Q: The target is the mini-circle protein from Nocardioidaceae.

Target sequence: MSVDRVAPPLDGDERATLLGFLGYHRDTLRLKVAGLTGAQLDQTLAPSTMTLGGMVKHLAFVEHWWFRCILLGEDYGEPWASVDWEADADWDWHSAVDDTPEELLALLAAEIAESDRIVHAAAGLDQLSVRSGRTGAPFSLRWILTHLVEEYARHNGHADLIRESIDGTVGE

Starting minibinder: MTAQEIFDVKRAERAEILKLPDPDDKLAALDALWDETARLFEENPPPDGFGLDSSPFTFDYAEKVTVSKRTAVLAER

Predicted structure:
């Protein structure tokens, strides 16, 4: 199964540009995990303990965290609501081994869909989050979208190397 | 205060909040805990360098735990 990526707009406004790059990197992650078995999704590239499966689940949680929890101030939905985060702060990464590739991708797709609905309903890029960060100040939606692009791009760089180590597939 | 001292104090405060009989009082207190924790870590920055394993002495860990406890209280209502 192939993933066709939509290029970010060359001359779009700020919103279109940020969403275009976010969408591009969401699709890049899906491309980097496409066609792999559960065992392959659990492989690491030493000395890191990161896995592609863990990365998918982590980014699904990152979507949930930044849009639902931070921007809107809402509490966790499932599966995150059932997690004992005090017992395992990296539960998202560690629990990915319990999911099939199809379950992981469906979870990511569901979180992306909810994030898109939230962004579509937002007043604009200047909208401030309900929950604050470590400085006590809220985040703008602009900041959140920019951070999501940053987060996906860094992990896609990790995914490039992990995927190459699994089956020799290269490319950005 | 060190990041460890903040974590220990806030963990103890969270435990006491969860003993309150009224869920609405718990929710209000957990929200206040979030704001105070943010201020304390701004004044006493935790160590840099998050990896896969989140340090228990960071605001990100405290955030995830607080939302977890808040979510559980909402299920009680």
């Amino acid at each position: 199964m192939s993933v066709d990526r939509v290029a970010p707009p060359l001359d779009g406004d700020e919103r279109a540009t940020l969403l275009g790059f976010l969408g591009y990197h969401r699709d890049t992650l899906r491309l980097k995990v496409a066609g792999l078995t559960g065992a392959q999704l659990d492989q690491t590239l030493a000395p890191s303990t990161m896995t592609l499966g863990g990365m998918v689940k982590h980014l699904a949680f990152v979507e949930h965290w930044w849009f639902r929890c931070i921007l809107l101030g809402e509490d966790y939905g499932e599966p995150w609501a059932s997690v004992d985060w005090e017992a395992d702060a990296d539960w998202d990464w560690h629990s990915a081994v319990d999911d099939t590739p199809e379950e992981l991708l469906a979870l990511l797709a569901a979180e992306i869909a909810e994030s898109d609905r939230i962004v579509h309903a937002a007043a604009g890029l200047d909208q401030l989050s309900v929950r604050s960060g470590r400085t006590g100040a809220p985040f703008s939606l602009r900041w959140i979208l920019t951070h999501l692009v940053e987060e996906y791009a860094r992990h896609n760089g990790h995914a490039d190397l992990i995927r190459e180590s699994i089956d020799g597939t290269v490319g950005e | 205060m060190t990041a460890q001292e903040i974590f220990d104090v806030k963990r103890a405060e969270r435990a006491e909040i969860l003993k309150l009989p009224d869920p609405d009082d718990k929710l209000a207190a957990l929200d206040a805990l979030w704001d105070e924790t943010a201020r304390l870590f701004e004044e006493n920055p935790p160590p840099d360098g998050f990896g896969l394993d989140s340090s228990p002495f960071t605001f990100d860990y405290a955030e995830k735990v607080t939302v977890s406890k808040r979510t559980a209280v909402l299920a009680e209502r």

A: All structures and effects discussed here are computed, not measured by experiment.

Q: What is the expected effect on binding of the binder mutations E42V, F50E and E63Q?

A: They are expected to enhance it greatly. Q63, on helix 3, keeps its contact with target W65 and adds a hydrogen bond to the target's S132 backbone. V42 rests against target T135 as the glutamate did, while loop position 50 makes no lasting contact either way. The new bond may help, but no single mutation can take the credit. All three enter the running best.

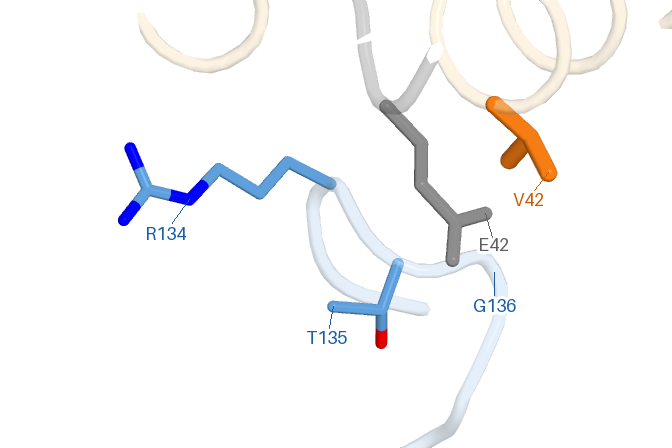
E42V near target R134, T135 and G136, with the old side chain gray, the new one orange and target residues blue. Dashes in these pictures mark polar contacts in a single prediction; the text counts only contacts that most of the models share.

Q: Does binding get worse or better with V67F?

A: Much worse, most likely. Valine sits against target W65 and Y76. Phenylalanine also reaches target C69, E74, D75 and R131, but neighboring binder S68 loses its hold on target V83 and W85. The bulky ring probably displaces this stretch of helix 3.

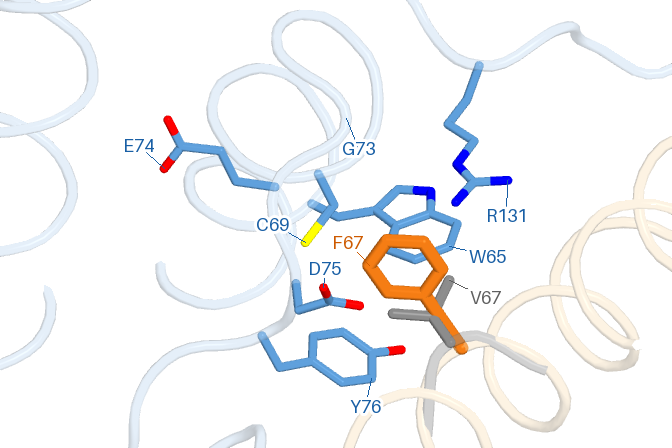
V67F among target W65, C69, E74, D75, Y76 and R131.

Q: Does combining R11H, K64W and V67L sacrifice binding strength?

A: Yes, predicted strength falls sharply. In the running best, R11 forms a salt bridge with target E86, K64 lies against target F61 and W65, and V67 meets target W65 and Y76. The mutant cannot be placed reliably, so crowding of that aromatic patch is only a possible cause.

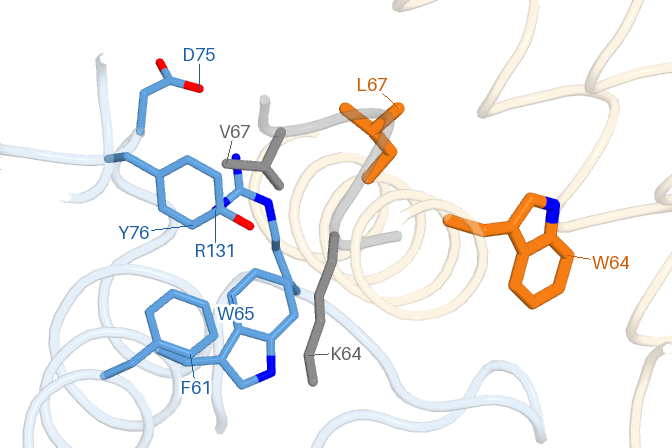
K64W and V67L overlaid on the earlier pose, near target F61, W65 and Y76.

Q: What consequence do R14L, Y61F and S68R have?

A: Modelled binding becomes far weaker, with no dependable bound arrangement. The mutations remove R14's salt bridge to target E86 and the hydroxyls of Y61 and S68, residues that hydrogen-bond to the target backbone at E86 and V83, respectively. Any of these losses could matter.

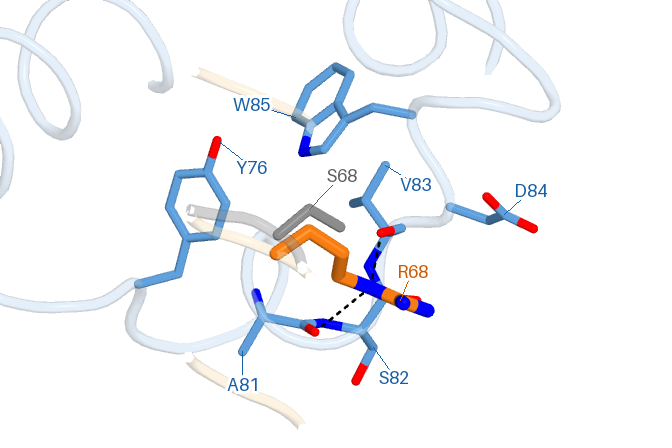
S68R near target Y76, V83 and W85.

Q: Is binding stronger or weaker with F59Y?

A: Much weaker, by prediction. F59 lies against target G133 and R134. An added hydroxyl may be awkward to accommodate there, but without a trustworthy structure of the mutant complex, the cause stays open.

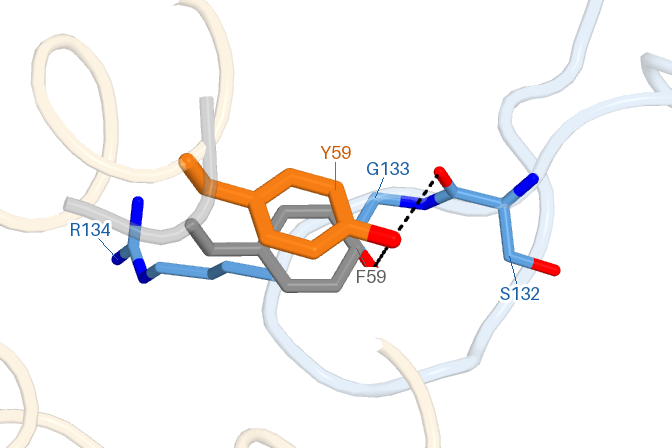
F59Y beside target S132, G133 and R134.

Q: What effect is expected from T66Y?

A: It is expected to enhance binding, and it joins the running best. Threonine at this helix 3 position has no consistent target contact, and tyrosine only grazes target R131, so the contacts hardly explain the gain.

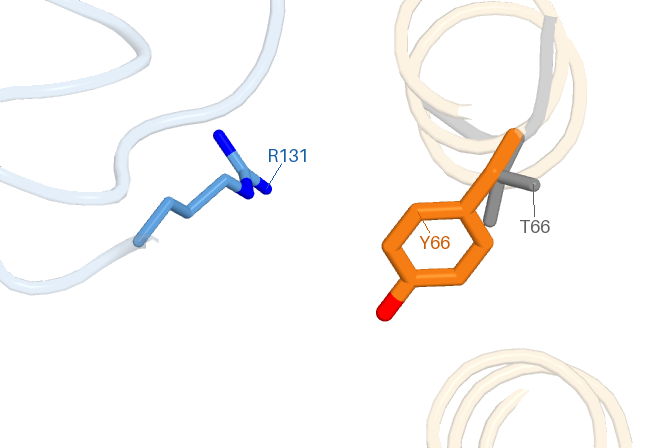
T66Y with target R131.

Q: Is binding worse or better with R11L, F41E and V65R?

A: Far worse, most likely. Binder R11 and V65 normally contact target E86, while F41, on helix 2, leans on target R134 and makes a backbone hydrogen bond to it. Rearranging charges at both sites may be disruptive, though the mutant has no reliable placement to show how.

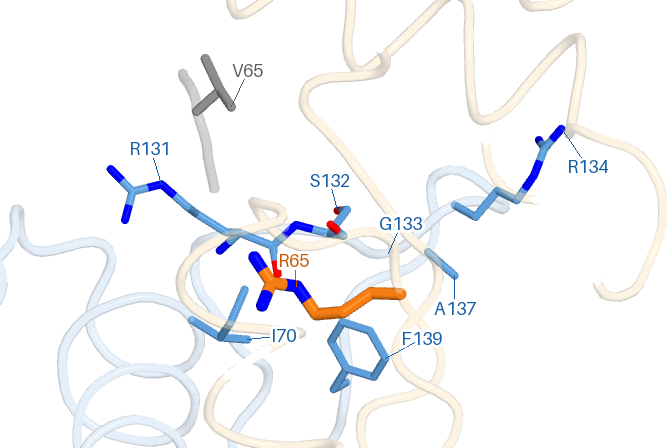
V65R overlaid on the earlier pose, with target I70, R131, R134 and F139.

Q: Does F41M sacrifice binding strength?

A: No, predicted strength is about preserved. Methionine gives up the contacts with target R134, and binder N44 loses its backbone hydrogen bond to that residue, suggesting these interactions are dispensable. The running best keeps F41.

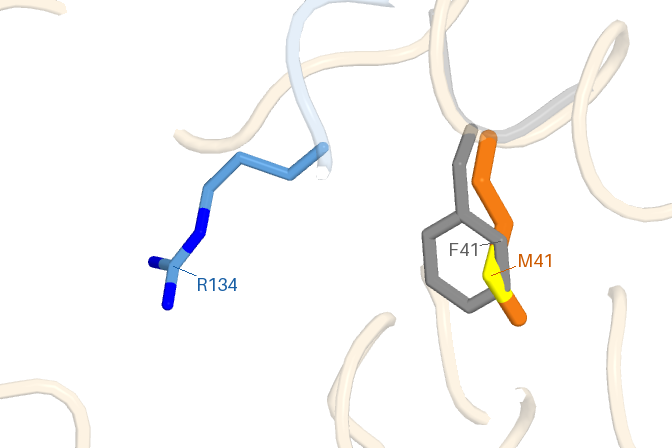
F41M with target R134.

Q: What does K69A do to binding?

A: Very little, in the prediction. Alanine loses the salt bridges to target D84 and E86, and binder Y61 and S68 lose hydrogen bonds. New packing of binder F7 and Y61 against target E86 may compensate. K69 stays.

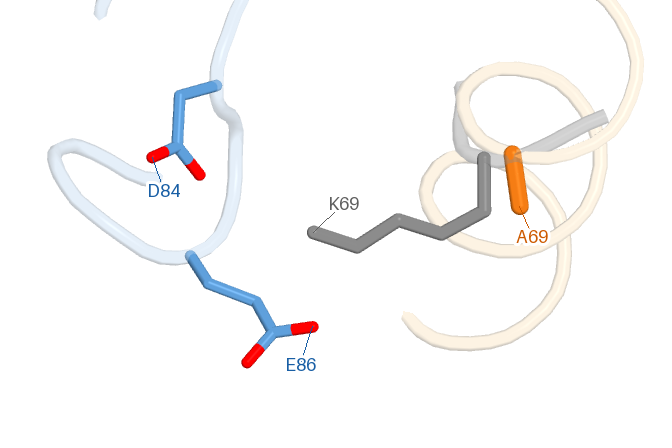
K69A near target D84 and E86.

Q: Stronger or weaker with R11Q, F41I and K64E?

A: Weaker, as modelled. Q11 trades the salt bridge with target E86 for a hydrogen bond, and I41 lets go of target R134. E64 keeps the backbone bond to target Y76 but shifts from target F61 to W65. Losing positive charge near an acidic surface plausibly hurts, although the individual effects cannot be separated.

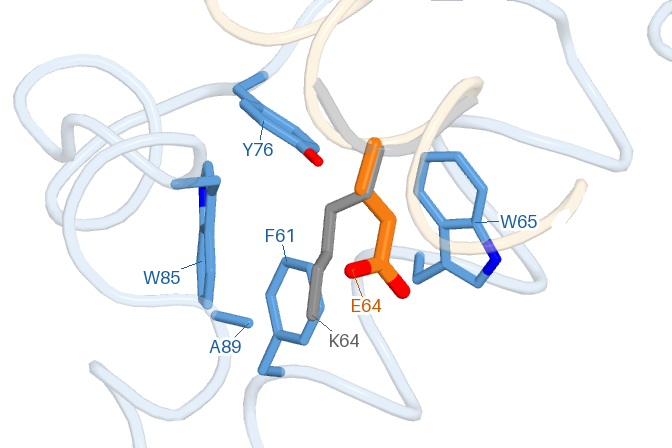
K64E among target F61, W65, Y76 and W85.

Q: What is the expected effect of Q63M, S68N and L74S?

A: They are expected to diminish binding severely, leaving no credible complex. The original residues all engage the target from helix 3: Q63 and S68 bond to its backbone at S132 and V83, and L74 rests on its D75. Which change matters most is unresolved.

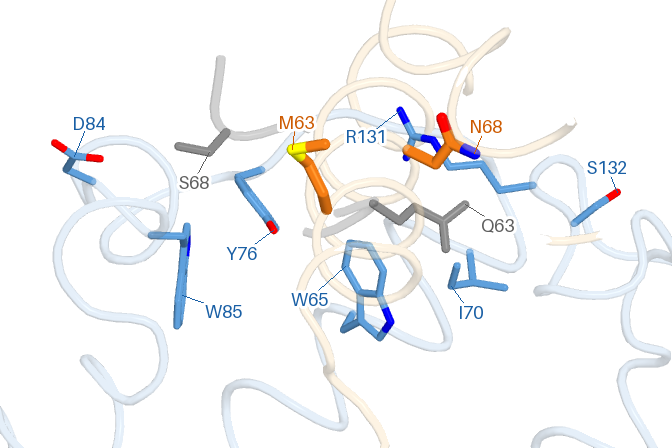
Q63M and S68N overlaid on the earlier pose, near target W65, Y76, W85 and S132.

Q: Does binding get worse or better with L74A alone?

A: Much worse, most likely, and the binder's placement becomes uncertain. Alanine may be too short to cover target D75 as leucine does, or the leucine may support the binder's own fold. L74S could therefore have contributed to the previous result.

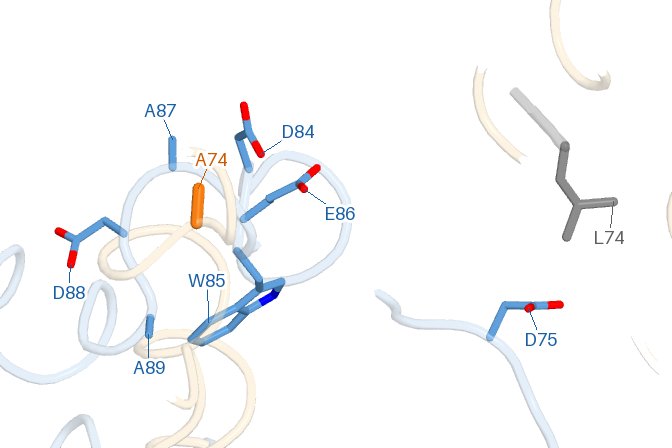
L74A overlaid on the earlier pose, with target D75, W85 and E86.

Q: Do F59M, Y61L and Q63H sacrifice binding strength?

A: Yes, a large loss is predicted. The binder gives up aromatic rings that meet target G133, R134 and A89, along with the glutamine bonded to target S132. The replacements may fit those surfaces poorly, but their contacts cannot be assigned with confidence.

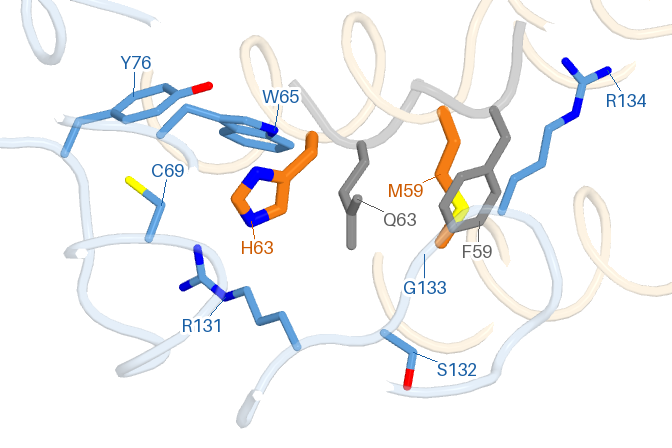
Q63H and F59M near target W65, S132, G133 and R134.

Q: What consequence do R11N, F59Y and K69E have?

A: Computed binding becomes weaker. N11 only brushes target E86, and E69 loses the salt bridges to target D84 and E86. Since K69A is tolerated, charge reversal or the loss of R11 may contribute. Y59 keeps the ring's packing and hydrogen-bonds to the target backbone at S132 and G133, so tyrosine can fit in this setting, although neither mutant carrying it improves on the running best.

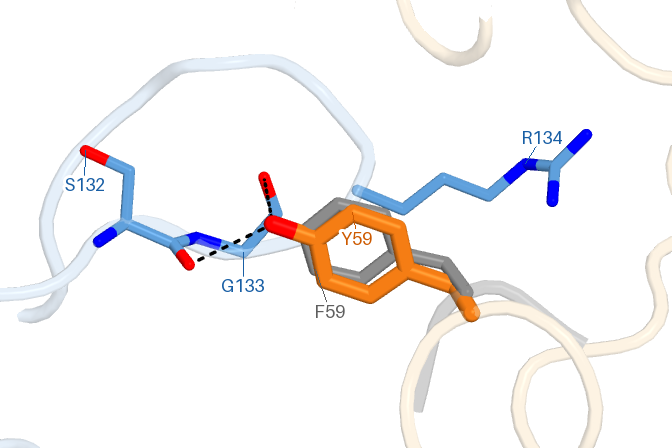
F59Y with target S132, G133 and R134.

Q: Is binding stronger or weaker with P56E?

A: Stronger, by prediction. Proline, early in helix 3, has no stable target contact, whereas glutamate lies against target R134 and forms a salt bridge with it. That pairing probably outweighs binder N44's lost backbone bond to the same arginine. The running best takes on P56E.

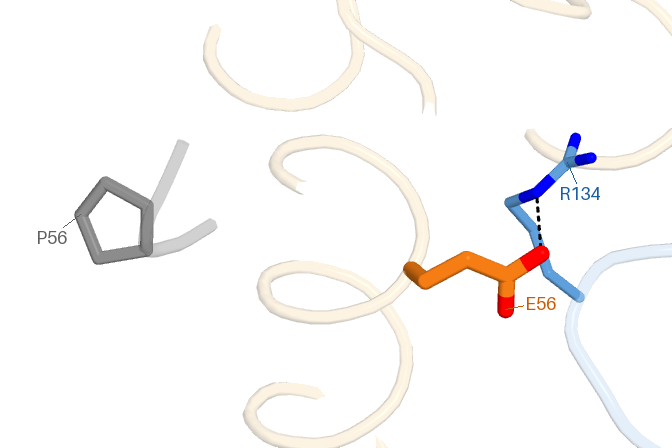
P56E beside target R134, with the old binder overlaid on the new pose.

Q: What effect is expected from S55R?

A: It is expected to diminish binding greatly, so S55 stays. Serine skims target R134, while arginine finds no lasting partner, and binder Y61 loses a hydrogen bond to the target's W85 backbone. A large positive side chain may be repelled by target R134 or compete for binder E56.

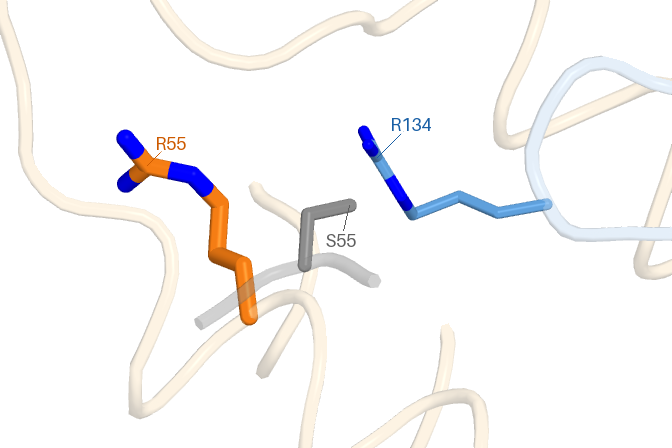
S55R with target R134.

Q: Which design is best overall?

A: The one carrying E42V, F50E, P56E, E63Q and T66Y, which is predicted to bind far better than the start.

Its sequence: MTAQEIFDVKRAERAEILKLPDPDDKLAALDALWDETARLFVENPPPDGEGLDSSEFTFDYAQKVYVSKRTAVLAER

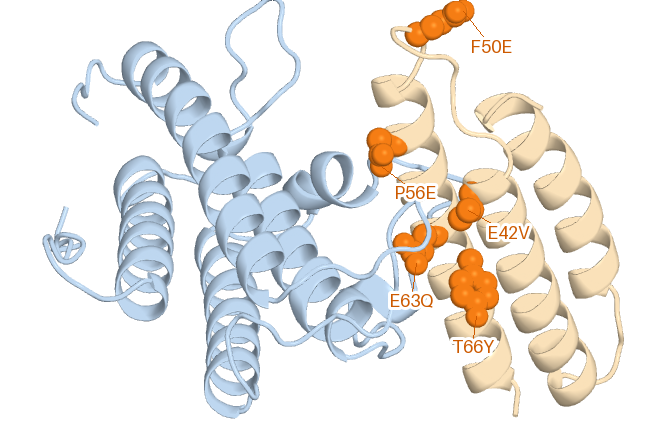
The final complex, with the target pale blue, the binder pale orange and side chains that differ from the start as orange spheres.

Q: What does this target want from a binder?

A: The predictions favor an interface carried mainly by helix 3. Binder Q63, K64 and a compact V67 cover the target's aromatic F61, W65 and Y76. The binder's hydroxyl-bearing Y61, S68 and T71 bond to target backbone, while F59 and L74 supply nonpolar packing. Tyrosine is favored over threonine at binder position 66, for unclear reasons.

They also favor locally matched charges: binder E56 against target R134, and binder R11, R14 and R70 toward target E86 and D75. The binder tolerates F41M and K69A. The clearest things to avoid in it are a bulky ring at 67, alanine at 74, tyrosine at 59 and arginine at 55, each predicted to be very costly alone.